User: How does this antibody Fv sit on its target, sporulation protein YabP?

Target: MKGVLLLDDKKVAGNKHEVVLLNRERLTVDGIINVESFDEHEAILETEAGVLEIRGRQLHVKELNVDVGSLIIEGFIQSLEYTAEPGSKRKGLFGRLLK

Starting design: VH: EVKLEESGGGLVQPGGSMKLSCAASGFSVKNNGVDWVRQSPEKGLEWVAEIKKPSKNSAIHYAESVKGRFTVSRDDSKSSVYLQMNSLRAEDTGIYYCSGLTRNYWGQGTLVTVSA VL: QVVLTQSPGIMSASPGEKVTITCSASSSVDYIYWFQQKPGTSPKLWIYSTSKLASGVPARFRGSGSGTSYSLTISRMEAEDAATYYCQQHENYPSTFGGGTKLEIK

The predicted pose of the binder on its target:
């Protein structure tokens, strides 16, 4: 039932982050706070679960809904890596110590 | 929603100057590349310039027809990209668009008329 | 610079008719974009990576090709498909567009 969370859409976004990768060609991501950076080889996403870095080739945005916090990427996906913890966009505090 | 909006167009005499702005919301231009594309009845769509995202060293590329006359810049504090156009010619007349997120999103365009 | 030549420049098609628009590149590229534009509106990304449909593009559209030869095909023309279509390469600077194909409904 797709509309079951219509009472307050904002309440759900704070705790959910799902990533679905189909055939390494389509990546569906929810729980997105911001698309920090995107080009055909790299996407950097601020998510409810941290900063997610996606690398690949011919990456394109199929669909982006910033109000719901969802994104569909198509292309060839090579890697996904969480490079920072939730609420942390600081490169100098913790993330720089991780190599 | 992702939104791009061009502004700054208008009427200018040949040899004049004009600065266009591309404001973005729903994504940040400071971390993303932006293209400028213009359109005229005679030439259709014509790519003008691109500024790449900072992780690509903010590399800037120009069409040969505007090189030396046009300059792209970005202002991260305003989430904006600019196109400074100098030494304008009649053939620069057209609707100027900015586009982003790998050409997925386009603004509404701003009209530049260079008229003798 | 890579020159893209679209053919035909203008064409008409009846409802239900198959439409093919071509984009020839002066040197090999790995992929192209297609844009649809209707009068008074901004271009819309229609096809990317040669063959991938942008969001909201009807399944009757197809993109294909490689190297120097690319095409956009509509399996069954609809009145709403009347528009100008542009191909673009953005692999080699300067980026270039084709001259456009104006597709009209009969």
């Amino acid at each position: 039932m797709k509309g079951v969370l219509l009472l307050d859409d904002k309440k759900v976004a704070g705790n959910k982050h799902e990533v679905v990768l189909l055939n390494r060609e389509r990546l569906t991501v929810d729980g997105i706070i911001n698309v920090e950076s995107f080009d055909e080889h790299e996407a950097i996403l601020e998510t409810e679960a941290g900063v997610l870095e996606i690398r690949g080739r011919q990456l394109h945005v199929k669909e982006l809904n910033v109000d719901v916090g969802s994104l569909i990427i198509e292309g060839f996906i090579q890697s996904l890596e969480y490079t920072a913890e939730p609420g942390s966009k600081r490169k100098g505090l913790f993330g720089r110590l991780l190599k | 929603e992702v939104k791009l909006e061009e502004s700054g167009g208008g009427l200018v005499q040949p040899g004049g100057s004009m600065k266009l702005s591309c404001a973005a919301s729903g994504f940040s231009v400071k971390n993303n590349g932006v293209d400028w594309v213009r359109q005229s009845p005679e030439k259709g769509l014509e790519w003008v310039a691109e500024i790449k995202k900072p992780s690509k060293n903010s590399a800037i590329h120009y069409a040969e027809s505007v090189k030396g006359r046009f300059t792209v810049s970005r202002d991260d504090s305003k989430s904006s990209v600019y196109l400074q156009m100098n030494s304008l010619r009649a053939e620069d007349t057209g609707i100027y668009y900015c586009s982003g997120l790998t050409r997925n999103y386009w603004g509404q365009g701003t009209l530049v008329t260079v008229s003798a | 610079q890579v020159v893209l030549t679209q053919s035909p420049g203008i064409m008409s098609a009846s409802p239900g008719e198959k439409v093919t628009i071509t984009c020839s590149a002066s040197s090999s590229v790995d992929y192209i974009y297609w844009f649809q534009q209707k009068p008074g509106t901004s271009p819309k990304l229609w096809i990317y990576s040669t063959s991938k449909l942008a969001s909201g593009v009807p399944a009757r559209f197809r993109g294909s090709g490689s190297g120097t030869s690319y095409s956009l095909t509509i399996s069954r023309m609809e009145a709403e498909d009347a528009a100008t279509y542009y191909c673009q390469q953005h692999e080699n600077y300067p980026s270039t567009f084709g001259g456009g194909t104006k597709l009209e409904i009969k």

Reply: All structures and binding outcomes here are computed rather than measured. HC and LC mark the antibody's heavy and light chains, each numbered sequentially.

The Fv covers two main stretches of the target. Along the acidic one, HC Asn31 and Asn32 hydrogen-bond to the strand from Glu36 to Phe38, while HC Lys53, Lys56 and Arg103 form salt bridges among Asp39, Glu40 and Glu42. HC Leu101 and Thr102 rest against target Phe38. Along the other, LC Tyr31 lies against target Gln58 and LC Tyr48 against His60 and nearby Glu74, while HC Asn104 and LC Leu53 hydrogen-bond to Val61 and Lys62, respectively. This design is the baseline until a variant improves on it.

User: What does the replacement LC Y31R do?

Reply: This variant is predicted to bind more weakly. The CDR-L1 tyrosine rests against target Gln58. With arginine the complex cannot be modelled reliably, so its new contacts are unknown.

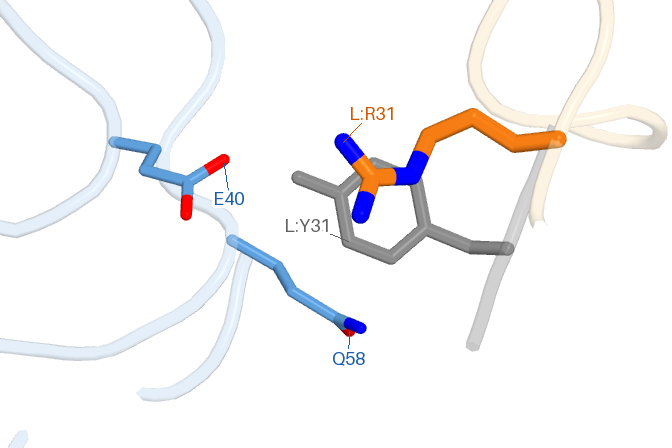
LC Y31R near target Glu40 and Gln58, with the old side chain gray, the new one orange and target residues blue. Dashes in these pictures mark polar contacts in a single prediction; the text goes by what most predictions agree on, which may be fewer bonds.

User: And HC N32G?

Reply: Predicted binding is reduced. The CDR-H1 asparagine hydrogen-bonds to the backbone of target Glu36 and Phe38 and touches Ser37. The variant's placement is uncertain, but glycine has no side-chain amide to grip that strand.

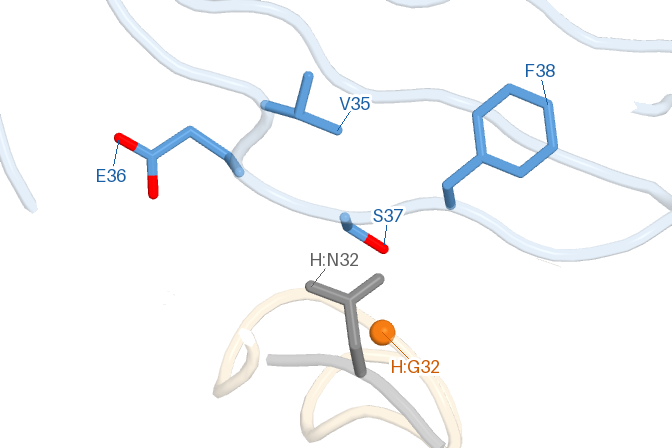
HC N32G beside target Val35, Glu36, Ser37 and Phe38.

User: What about LC L53Y?

Reply: It is predicted to bind more tightly and becomes the baseline. Both residues at this CDR-L2 position hydrogen-bond to target Lys62 through their own backbone, so the contacts do not explain the gain.

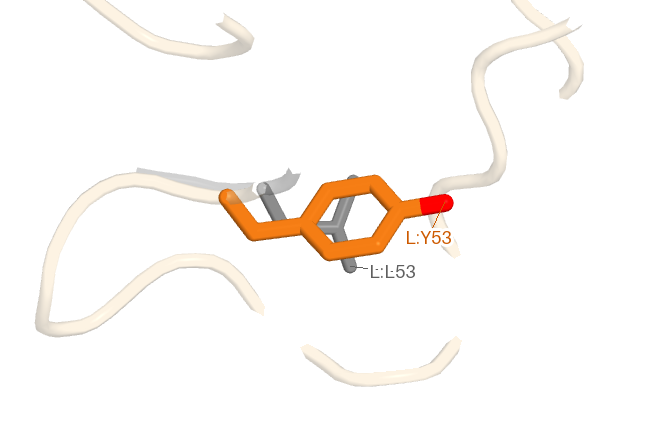
LC L53Y, with no target residue close enough to draw.

User: How does HC T102Q fare?

Reply: Predicted binding is improved, and the replacement joins the baseline. In CDR-H3, threonine lies against target Phe38, Asp39 and Glu40. Glutamine keeps Phe38 and Asp39, trades Glu40 for His60 and hydrogen-bonds to the Leu59 backbone, so its longer reach probably helps bridge the two stretches. LC Ser55 also meets target Glu63, although HC Arg103 loses its salt bridge to Glu40 and LC Tyr33 a hydrogen bond to His60.

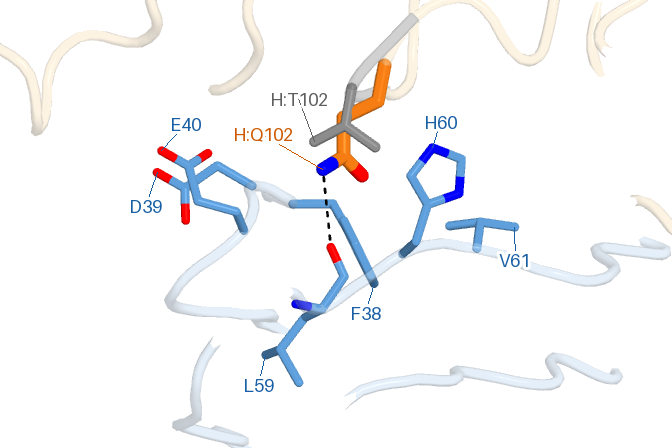
HC T102Q among target Phe38, Asp39, Glu40, Leu59, His60 and Val61.

User: What happens with HC F27I?

Reply: Predicted binding is essentially unchanged, so the baseline stays. This CDR-H1 phenylalanine has no lasting target contact, and isoleucine only grazes target Asn34.

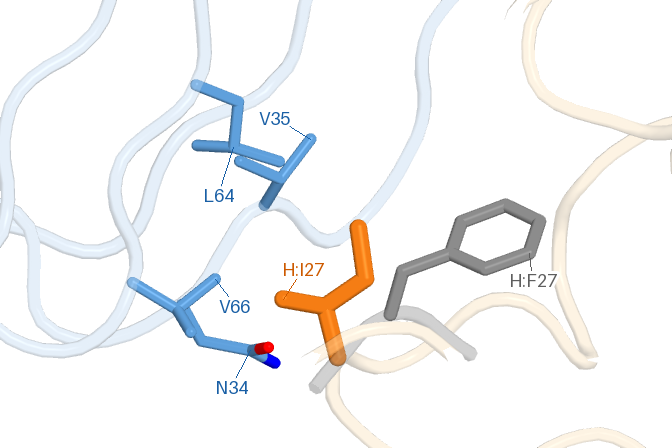
HC F27I near target Asn34, Val35, Leu64 and Val66.

User: And LC Y48H, in the framework?

Reply: The predicted effect is negative. Like tyrosine, histidine lies against target His60 and hydrogen-bonds to Glu74, and LC Ser49 even gains a bond to Gln58. The contacts alone do not explain the loss; perhaps the smaller ring fills the site less well.

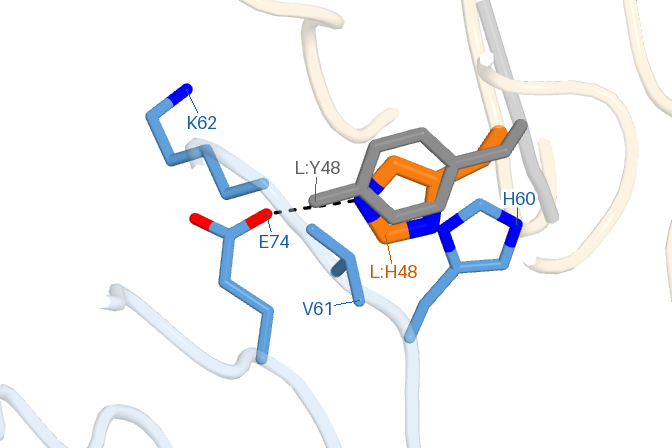
LC Y48H beside target His60, Val61, Lys62 and Glu74.

User: What does LC Y33N do?

Reply: It is predicted to destabilize the complex. In the baseline this CDR-L1 tyrosine only brushes target His60, and asparagine makes no steady contact. So little is lost directly that the ring may instead matter for supporting nearby loops.

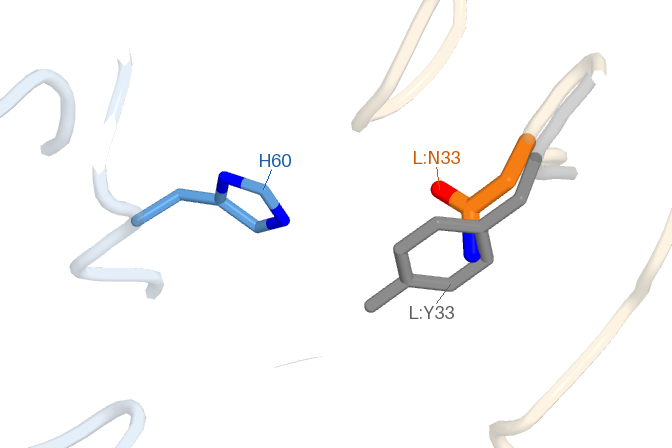
LC Y33N near target His60.

User: How about LC Y48E?

Reply: Predicted binding is greatly reduced. Tyrosine engages target His60 and Glu74, whereas the variant has no dependable bound arrangement. Glutamate plausibly both forfeits the ring's packing and repels Glu74.

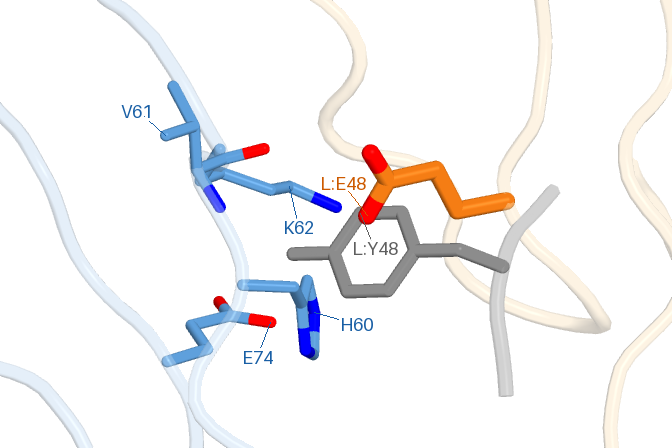
LC Y48E beside target His60, Val61, Lys62 and Glu74.

User: And HC Y105I?

Reply: This variant is predicted to bind far more weakly. In the baseline, the CDR-H3 tyrosine hydrogen-bonds to the backbone of target Leu64. Isoleucine's shorter, nonpolar side chain cannot offer such a bond, a possible cause, though the model is too uncertain to show new contacts.

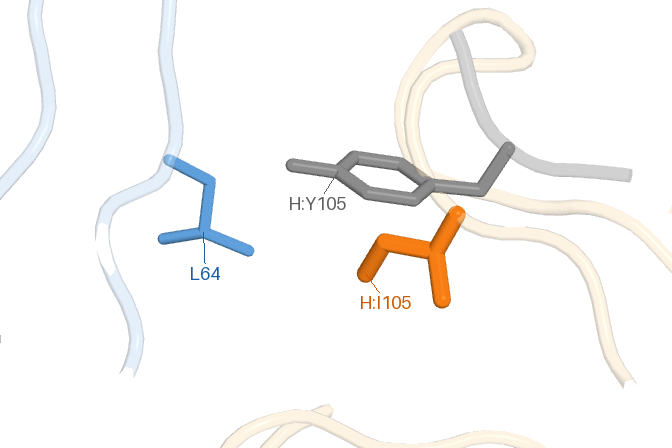
HC Y105I near target Leu64.

User: What about HC Y105D?

Reply: The predicted effect is again strongly negative. No trustworthy structure emerges, but polarity alone seems insufficient: reaching target Leu64 may take tyrosine's length and ring.

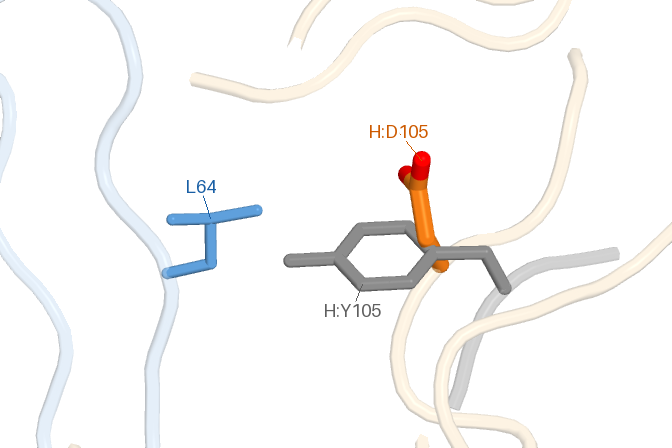
HC Y105D near target Leu64.

User: What does HC K56D do?

Reply: Predicted binding is about the same, and the baseline keeps lysine. The CDR-H2 salt bridge to target Asp39 gives way to like charges close together. HC Lys53 also loses its bond to target Ser37 and its packing against Asp39, and HC Leu101 leaves Phe38. These losses do not explain the neutral outcome, which suggests that this salt bridge contributes little.

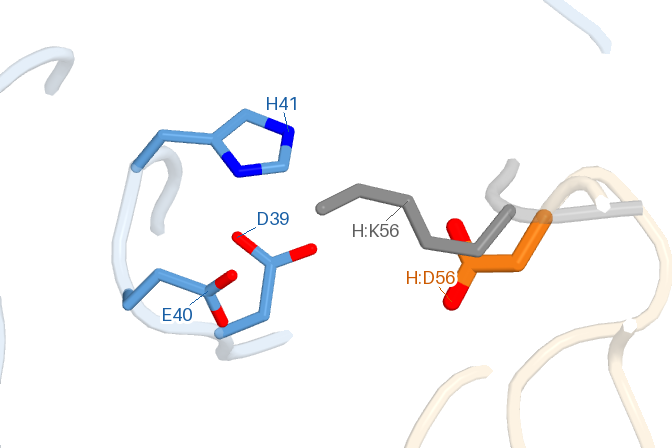
HC K56D near target Asp39, Glu40 and His41.

User: And LC Y48G?

Reply: It is predicted to destabilize the complex severely. The variant cannot be placed with confidence, and glycine has nothing to replace tyrosine's contacts with target His60 and Glu74. Removing the ring thus appears costly even without adding a charge.

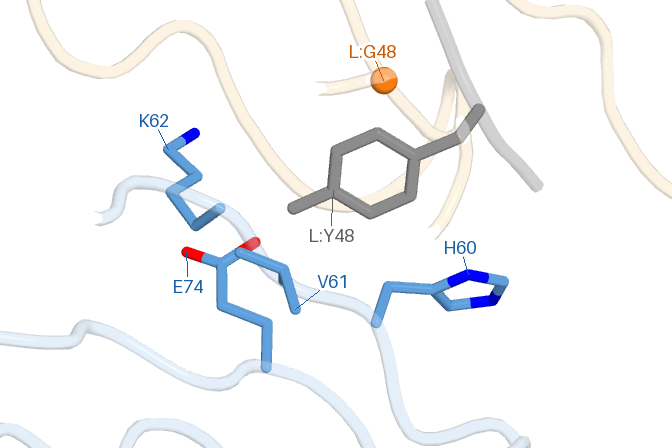
LC Y48G beside target His60, Val61, Lys62 and Glu74.

User: How does HC N31Y fare?

Reply: Predicted binding is reduced. Tyrosine keeps the backbone bond to target Ser37 and lies against Glu36, Ser37 and Leu93, but lacks asparagine's hydrogen bond to Glu36. HC Asn32 and Gln102 gain bonds to the target backbone at Val35 and Val61, while HC Lys56 and Gln102 lose contacts with Asp39, and HC Leu101 with Phe38. The bulky ring may shift the heavy chain off that patch.

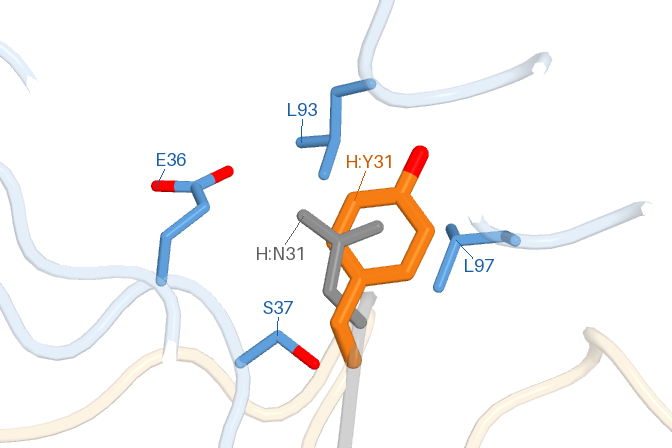
HC N31Y among target Glu36, Ser37, Leu93 and Leu97.

User: What about LC Y31L?

Reply: The predicted effect is roughly neutral, so tyrosine stays. Leucine also rests against target Gln58, although HC Gln102 loses contact with Asp39. A sizeable uncharged side chain seems sufficient here.

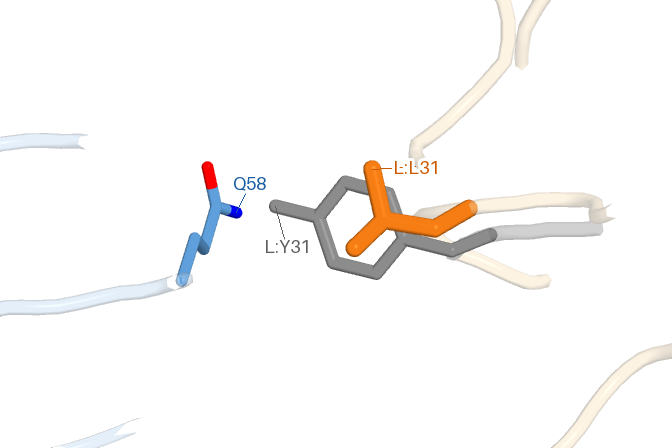
LC Y31L beside target Gln58.

User: And LC Y53L?

Reply: Restoring leucine is predicted to weaken binding. The backbone bond to target Lys62 persists, while HC Gln102 gains a bond to the Val61 backbone and leaves Asp39. Tyrosine is again favored, with no direct contact to show why.

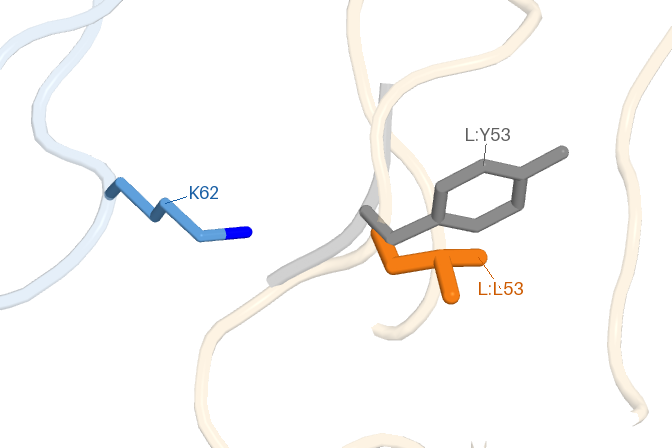
LC Y53L near target Lys62.

User: What happens with LC S49V?

Reply: The variant is predicted to bind more weakly. The CDR-L2 serine lightly touches target Gln58, valine makes no consistent contact, and HC Leu101 slips off target Phe38. A branched, nonpolar side chain may fit this polar spot poorly.

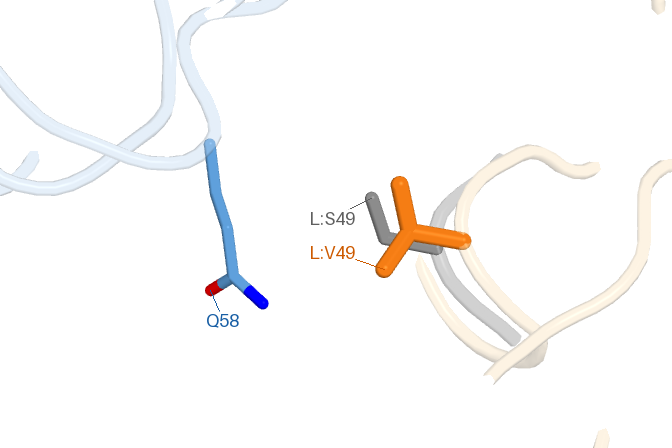
LC S49V near target Gln58.

User: How about LC Y31K?

Reply: The predicted effect is negative. Lysine gives up the packing against target Gln58 and only skims Glu40. HC Ser28 gains contacts with target Val35 and Glu36, and HC Gln102 with Val61, but HC Lys56 and Gln102 lose theirs with Asp39, and HC Leu101 with Phe38. Taken with arginine and leucine, this suggests the position prefers neutral packing to a flexible positive charge.

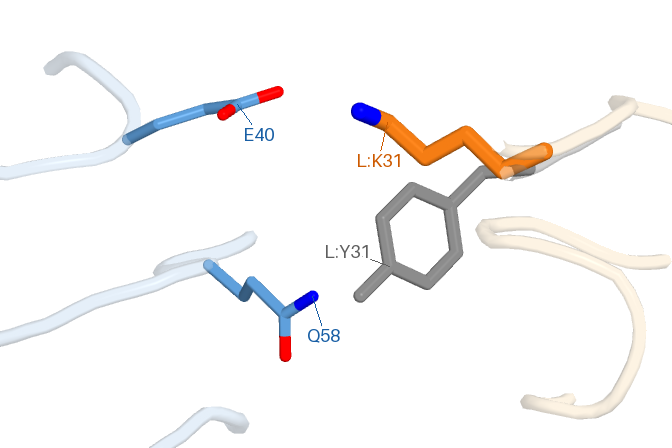
LC Y31K near target Glu40 and Gln58.

User: And HC N104S?

Reply: It is predicted to stabilize the complex and enters the baseline. The CDR-H3 asparagine hydrogen-bonds to the backbone of target Val61, whereas serine only grazes His60 and Val61. Losing a bond does not explain a gain; possibly the smaller residue lets its neighbors settle better.

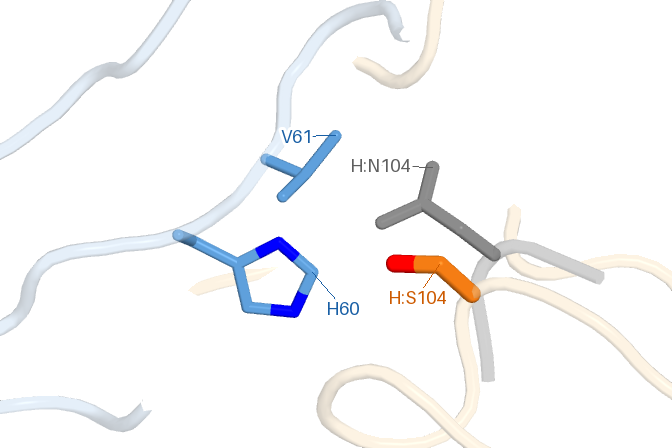
HC N104S beside target His60 and Val61.

User: Which design is best overall?

Reply: The one combining LC L53Y, HC T102Q and HC N104S. It is predicted to bind far more tightly than the start, with moderate confidence in the modelled interface.

Final design: VH: EVKLEESGGGLVQPGGSMKLSCAASGFSVKNNGVDWVRQSPEKGLEWVAEIKKPSKNSAIHYAESVKGRFTVSRDDSKSSVYLQMNSLRAEDTGIYYCSGLQRSYWGQGTLVTVSA VL: QVVLTQSPGIMSASPGEKVTITCSASSSVDYIYWFQQKPGTSPKLWIYSTSKYASGVPARFRGSGSGTSYSLTISRMEAEDAATYYCQQHENYPSTFGGGTKLEIK

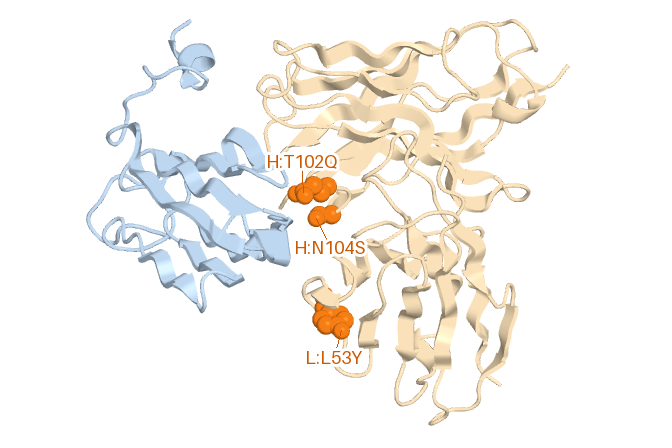
The whole final complex, with the target pale blue, the binder pale orange and side chains that differ from the start as orange spheres.

User: What does this target want from a binder?

Reply: The predictions favor tyrosine most strongly at LC 48, against target His60 and Glu74, and at HC 105, near Leu64, although that backbone bond is not among the final design's contacts. They favor asparagines at HC 31 and 32 along the target's Glu36 to Phe38 strand, and glutamine at HC 102 spanning Phe38 and His60. LC Tyr53, LC Tyr33 and the small serines at HC 104 and LC 49 are preferred for less evident reasons, while LC 31 accepts tyrosine or leucine against target Gln58.

They argue against removing the rings at LC 48 and HC 105, adding bulk at HC 31, or placing a positive charge at LC 31. Although the site is acidic, reversing the charge at HC 56 changes little, so close fit and well-placed hydrogen bonds appear a better guide than charge alone.